# Side-chain swaps in a minibinder against a Sesamum Bet v I family protein

The target is a Bet v I/major latex protein domain-containing protein from Sesamum, and the sequence used may represent a single domain. Its site is a largely hydrophobic, helical surface, approached by a 72-residue minibinder with three helices.

Target sequence: MDQLEKLETSIPISSSADKFFNFFRNDMNLLVNVVPANFQSVELISGEDGSVGAVKRWKYVLGEISLSVDLETVAIDEGARSITFKAVDGDVLVLYKTYGFTIAVSDGLVVWTIFYEKAFITALLQMLMLPLRPWLLSWWIFTFSPINNTRRTNRGRWETI

Starting binder: SLEGMSLEEFRRRFRFSYRLLKARGFPAATALLRYKLREYSGSDSEDDDFSDDEFDRGVEGIYREVQRLLRQ

The starting binder covers target Asp91, Val94 and Leu95, along with the stretch from Phe120 to Leu128. All structures and binding effects here are computed, and none has been tested experimentally. Each step makes one or more swaps in the parent sequence, meaning the best binder so far.

## Binder helix 2 and the target's Asp91 patch

Step 1, F26T+L33I, alters loop residue Phe26, which rests on target Leu95, and helix 2 residue Leu33, which meets target Ile121 and Leu125. This binder should bind less avidly than the parent sequence. No reliable pose emerges, so neither swap can be blamed individually.

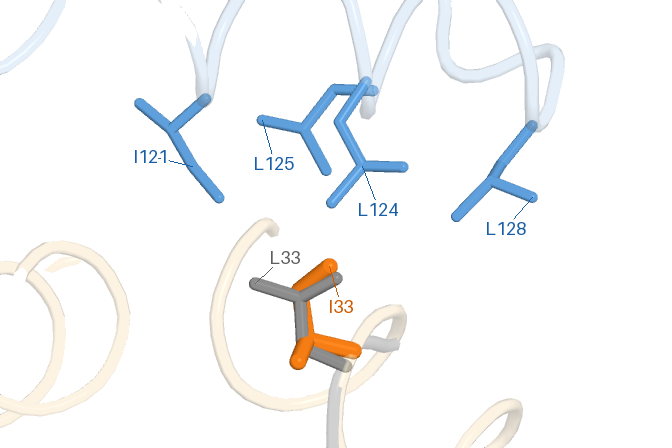
L33I is shown with target Ile121, Leu124, Leu125 and Leu128, with the old side chain gray, the new one orange and target residues blue. These views use one predicted model apiece and draw its polar contacts as dashes; some don't hold up in repeat predictions, and the text doesn't count them.

Step 2, R24M, replaces a helix 1 arginine that forms a salt bridge with target Asp91 and touches Val94. The predicted verdict is reduced binding. The pose is uncertain, but nonpolar methionine is plausibly a poor partner for a carboxylate.

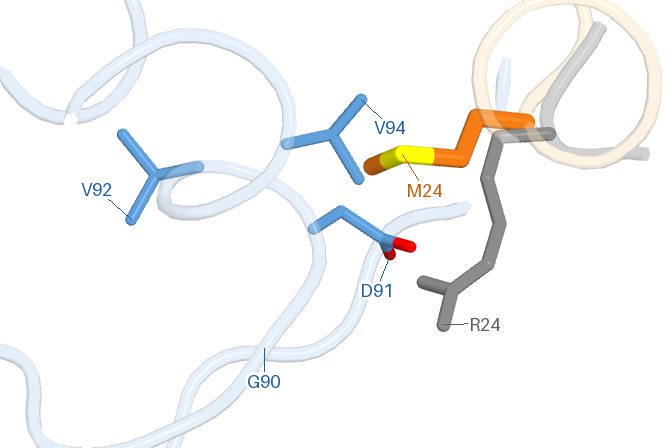
R24M, overlaid on the earlier design's pose, is shown with target Gly90, Asp91, Val92 and Val94.

Step 3, R13F+R24F+L33T, changes Arg24 and Leu33 together with helix 1 residue Arg13, which lies against target Phe120. Binding is expected to decrease. The variant has no dependable placement, leaving the cause unresolved.

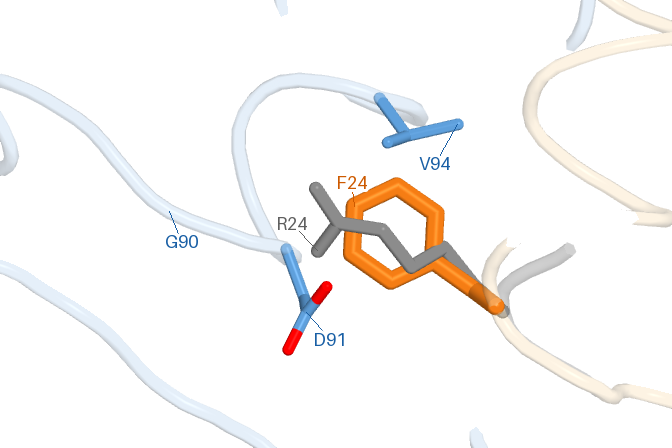
R24F, overlaid on the earlier design's pose, is shown with target Gly90, Asp91 and Val94.

Step 4, L32K, replaces a helix 2 leucine that contacts target Leu128. The result is probably a better binder, and it becomes the parent sequence. Lys32 reaches target Leu125, Leu130 and Leu132, while binder Lys36 gains Leu130 and binder Ile62 gains Leu124, although a few contacts elsewhere lapse. Lysine may suit this loop edge because its long hydrocarbon stem can lie along leucines while its charged tip stays solvated.

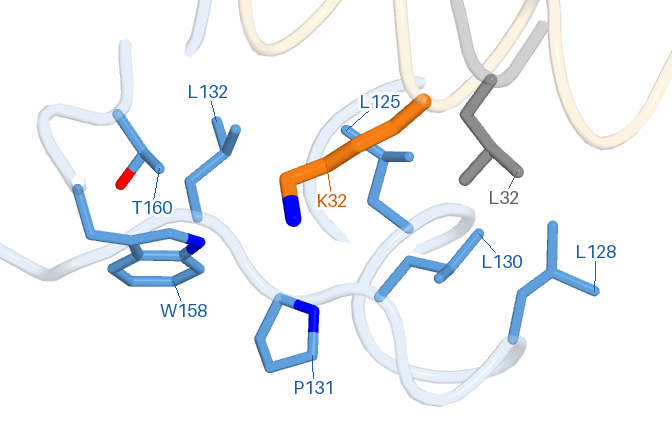
L32K is shown with target Leu125, Leu128, Leu130, Pro131 and Leu132.

Step 5, R24L+E65L, replaces the salt-bridging Arg24 and helix 3 residue Glu65, which leans on target Leu128. Next to the parent sequence, this variant is predicted to bind far worse. Its pose is unreliable, though the result is consistent with Asp91 disfavoring a nonpolar neighbor.

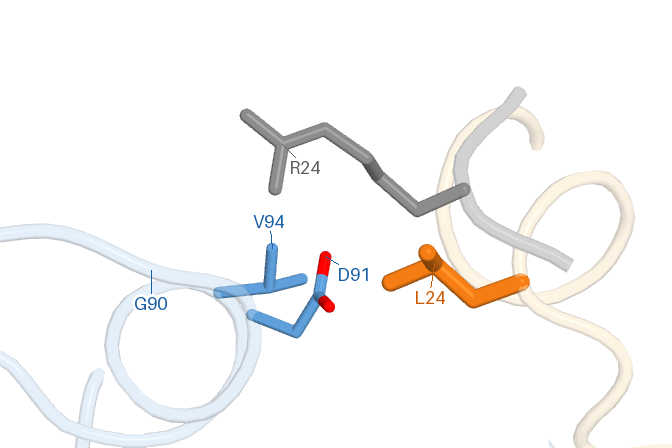
R24L is shown with target Gly90, Asp91 and Val94.

## The binder's N-terminal loop and first two helices

Step 6 is L2F+L21V+A29I. In the N-terminal loop, Leu2 touches target Phe120 and Met127, and in helix 1, Leu21 touches target Ile121. In helix 2, Ala29 contacts target Leu132 and shares a backbone hydrogen bond with Ile161. The predicted outlook is positive, and all three swaps carry forward. Phe2 spans target Phe120, Ala123, Leu124 and Met127, Ile29 meets Leu95 and Leu132, and Val21 only grazes the target. The larger side chains at 2 and 29 may cover the hydrophobic surface better, but no swap is isolated.

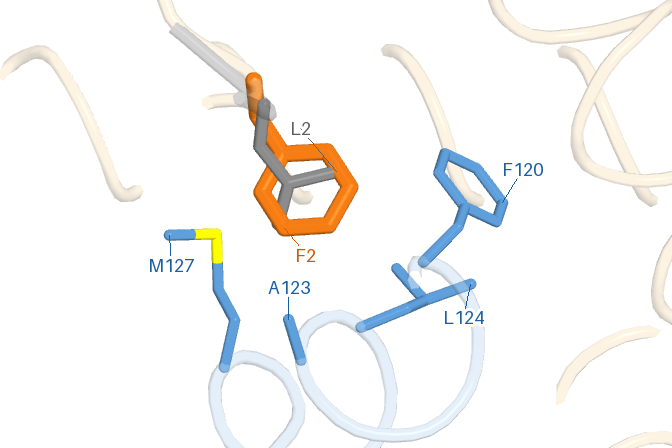
L2F is shown with target Phe120, Ala123, Leu124 and Met127.

Step 7 is S1V+K32N. Binder Ser1 touches target Met1, while Lys32 lies on target Leu125 and Leu130 and now hydrogen-bonds to the Leu130 backbone. The variant should bind less avidly than the parent sequence. Val1 brushes target Ala123, and Asn32 contacts Leu130 and Pro131 without the hydrogen bond. Asparagine's shorter reach may contribute.

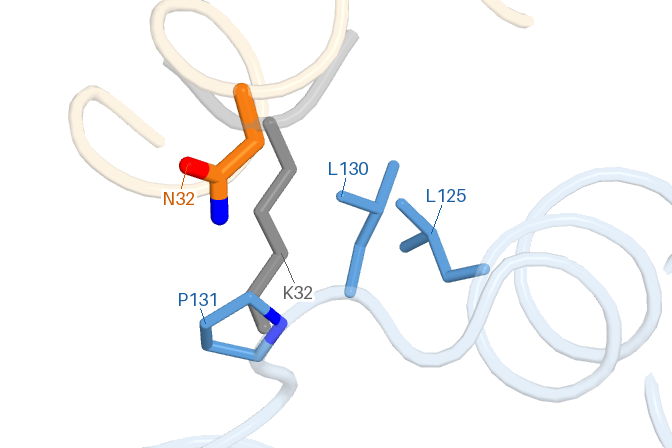
K32N is shown with target Leu125, Leu130 and Pro131.

Step 8 applies R24M to the current parent sequence, where Arg24 pairs with target Asp91 and touches Val94. The computed verdict is sharply reduced binding. Met24 contacts both residues but forms no salt bridge, and binder Lys32 loses its hydrogen bond. Nonpolar contact alone apparently serves Asp91 poorly.

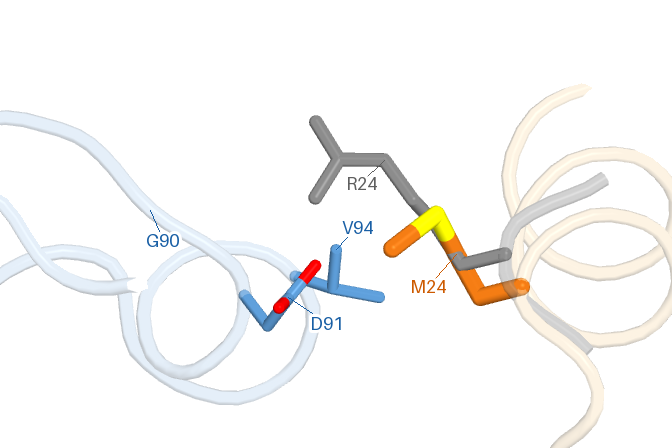
R24M is shown with target Gly90, Asp91 and Val94.

Step 9, L20Q+L33I, alters helix 1 residue Leu20, on target Val94, and Leu33, on target Ile121 and Leu125. Binding is expected to increase, and the pair enters the parent sequence. Ile33 keeps both partners, Gln20 barely reaches Val94, and binder Phe26 picks up target Leu95. These modest shifts do not clearly explain the gain. The acceptance of L33I here hints that F26T was the liability in step 1, although the background differs.

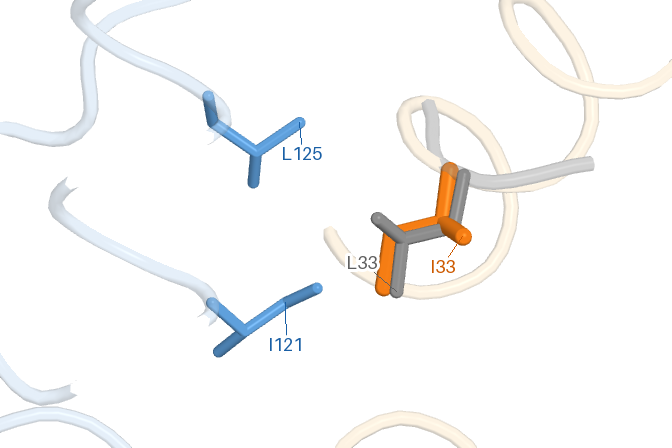
L33I is shown with target Ile121 and Leu125.

Step 10, F14W, enlarges a helix 1 ring that sits against target Phe120 and Leu124. The result is probably a much worse binder. Trp14 retains both contacts, but binder Leu69 and Leu70 lose target Met127. The bulkier indole may push helix 3 away from the target.

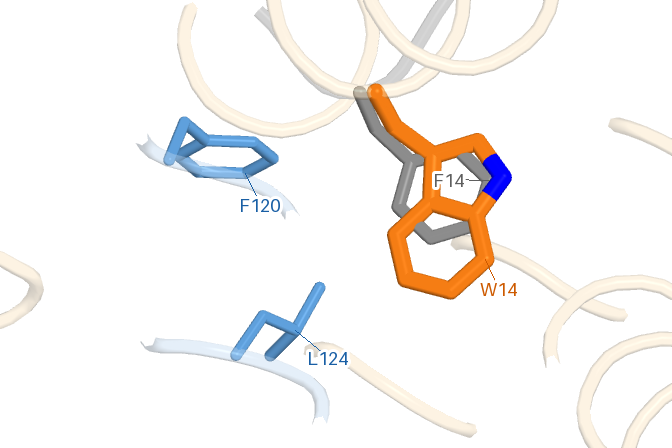
F14W is shown with target Phe120 and Leu124.

## Around the turn between binder helices 1 and 2

Step 11 is V21I+R24T. Val21 grazes target Val94, Leu95 and Ile121. Arg24 pairs with target Asp91, contacts Leu67 and hydrogen-bonds to the Ser66 backbone. The variant is predicted to bind about as well as the parent sequence, which is retained. Ile21 settles against Val94 and Ile121, and Thr24 touches Asp91. The salt bridge thus appears dispensable here, perhaps because a small polar residue is tolerated or because Ile21 compensates.

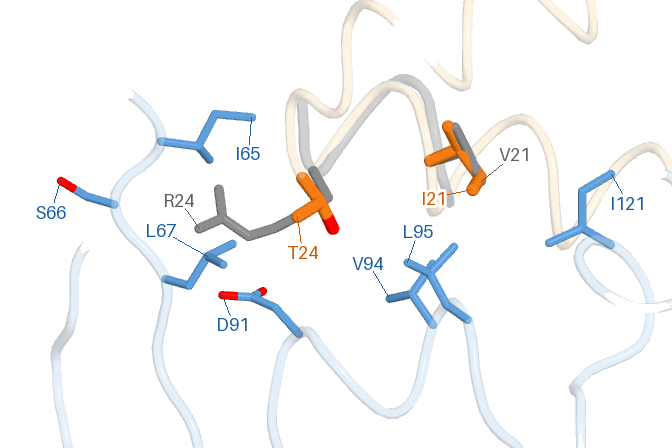
V21I and R24T are shown with target Ile65, Ser66, Leu67, Asp91, Val94, Leu95 and Ile121.

Step 12, R24E+K32Y+L70Y, alters Arg24 beside target Asp91, Lys32 on target Leu130 and Leu132, and helix 3 residue Leu70 on target Met127. The predicted outlook is strongly negative. Glu24 puts a negative charge near Asp91, Tyr32 trades Leu132 for Leu125, and Tyr70 keeps Met127. Charge repulsion is a likely contributor, though it is not isolated.

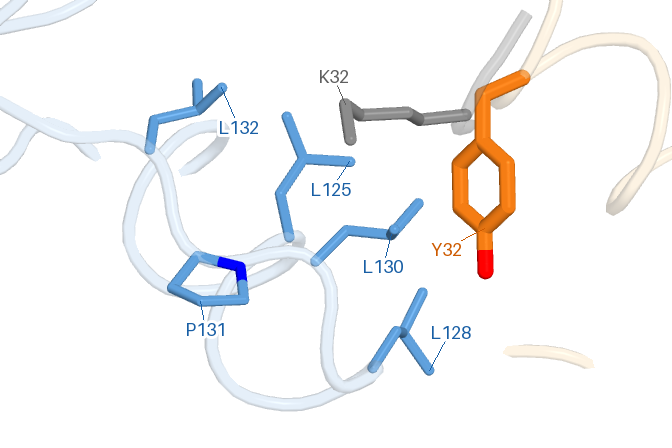
K32Y is shown with target Leu125, Leu128, Leu130, Pro131 and Leu132.

Step 13 is F26V+I33V+K36L. Phe26 now covers target Leu67, Val94 and Leu95, Ile33 meets Ile121 and Leu125, and Lys36 in helix 2 spans Leu128 and Leu130. This binder should bind far less avidly than the parent sequence. Val26 makes no lasting contact, Val33 keeps its partners, and Leu36 holds only Leu128. Shortening all three side chains probably leaves hydrophobic surface uncovered.

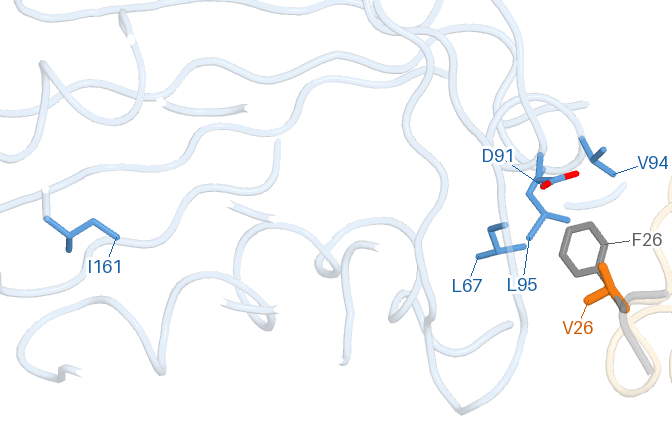
F26V is shown with target Leu67, Asp91, Val94, Leu95 and Ile161.

Step 14, F26I+P27F, changes Phe26 and its neighbor Pro27, which starts helix 2 and touches target Ile65 and Ile161. The predicted verdict is reduced binding. Neither new residue keeps a stable contact, suggesting that shape matters here as well as hydrophobicity.

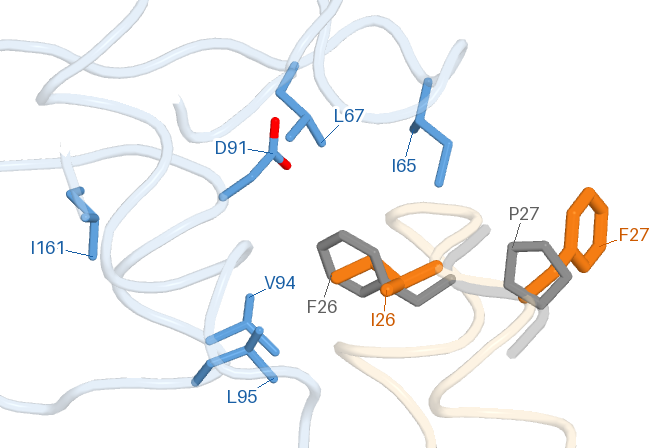
F26I and P27F are shown with target Ile65, Leu67, Asp91, Val94, Leu95 and Ile161.

Step 15, F26N+K32L, replaces the ring on target Leu67, Val94 and Leu95 and the lysine on target Leu130 and Leu132. Binding is expected to fall steeply. Asn26 only skims Leu95, and Leu32 retains just Leu130. Both swaps may contribute, since a small amide covers little hydrophobic surface and leucine also trails lysine in step 4.

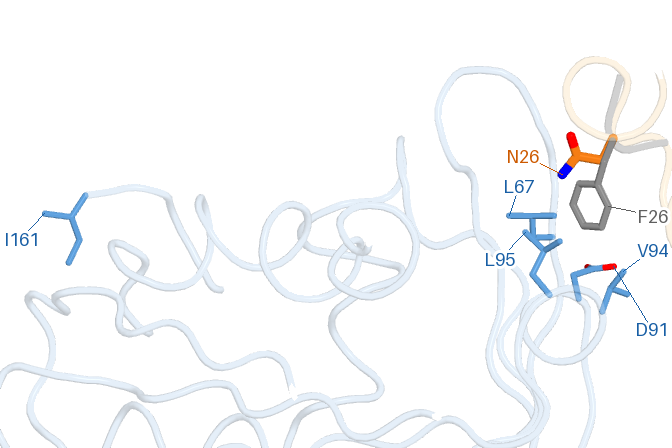
F26N is shown with target Leu67, Asp91, Val94, Leu95 and Ile161.

## The interface rim and binder helix 3

Step 16, Q20H+Y35S, alters Gln20, which grazes target Val94, and helix 2 residue Tyr35, which has no persistent target contact. The result is probably a worse binder. His20 and Ser35 behave like their predecessors, so the contacts do not explain the decline.

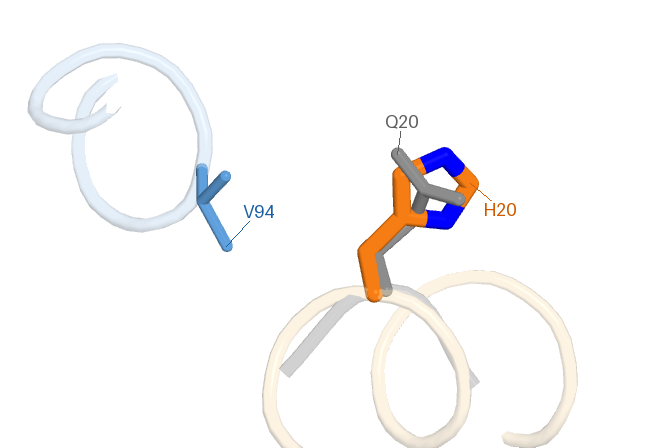
Q20H is shown with target Val94.

Step 17 is S1H+G25V+K32D. Ser1 brushes target Met1 and Asp2, loop residue Gly25 brushes target Ile65, and Lys32 lies on Leu130 and Leu132. Next to the parent sequence, the variant is predicted to bind far worse. No trustworthy pose results. Valine may strain the turn, and a short acid may suit the target leucines poorly.

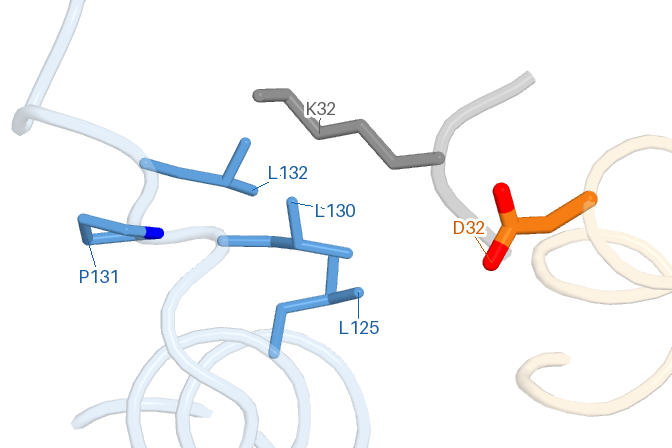
K32D, overlaid on the earlier design's pose, is shown with target Leu125, Leu130, Pro131 and Leu132.

Step 18, S17G+L69F+L70K, changes helix 1 residue Ser17, on target Ile121, and helix 3 residues Leu69 and Leu70, both on target Met127. The predicted outlook is roughly neutral, and the parent sequence stays. Phe69 maintains the Met127 contact, Gly17 barely reaches Ile121, and Lys70 has no steady partner. These positions may be tolerant, or the effects may cancel.

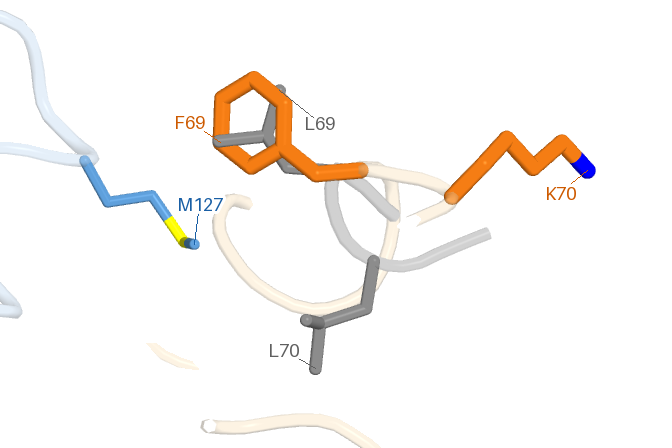
L69F and L70K are shown with target Met127.

## What the target wants from a binder

The best design comes from step 9 and carries L2F+L20Q+L21V+A29I+L32K+L33I. It is predicted to bind far better than the starting binder, with a confidently modeled interface.

Final binder: SFEGMSLEEFRRRFRFSYRQVKARGFPAITAKIRYKLREYSGSDSEDDDFSDDEFDRGVEGIYREVQRLLRQ

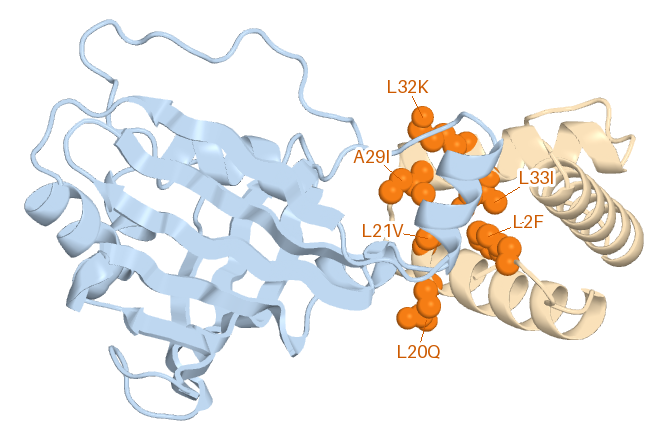
The final complex is shown with the target pale blue, the binder pale orange and side chains that differ from the start as orange spheres.

The predictions favor broad, well-fitted hydrophobic coverage. Binder Phe2, Phe10 and Phe14 gather around target Phe120 and Leu124, while Val66, Leu69 and Leu70 meet target Met127. Binder Phe26 covers target Leu67, Val94 and Leu95, with Pro27 and Ala28 alongside target Ile161. Isoleucines at binder position 29, against target Leu95 and Leu132, and position 33, against target Ile121 and Leu125, fill out this face.

At the edges, the models favor long, positively charged side chains: binder Lys32 along target Leu130 and Leu132, and Arg24 beside target Asp91. Threonine at 24 appears tolerable when paired with Ile21.

The clearest swaps to avoid, each predicted to be costly on its own, are tryptophan at binder position 14 and methionine at 24. With less certainty, because other swaps accompany them, the predictions also disfavor other nonpolar or acidic residues at 24, smaller residues at 26, and asparagine, aspartate or tyrosine in place of Lys32.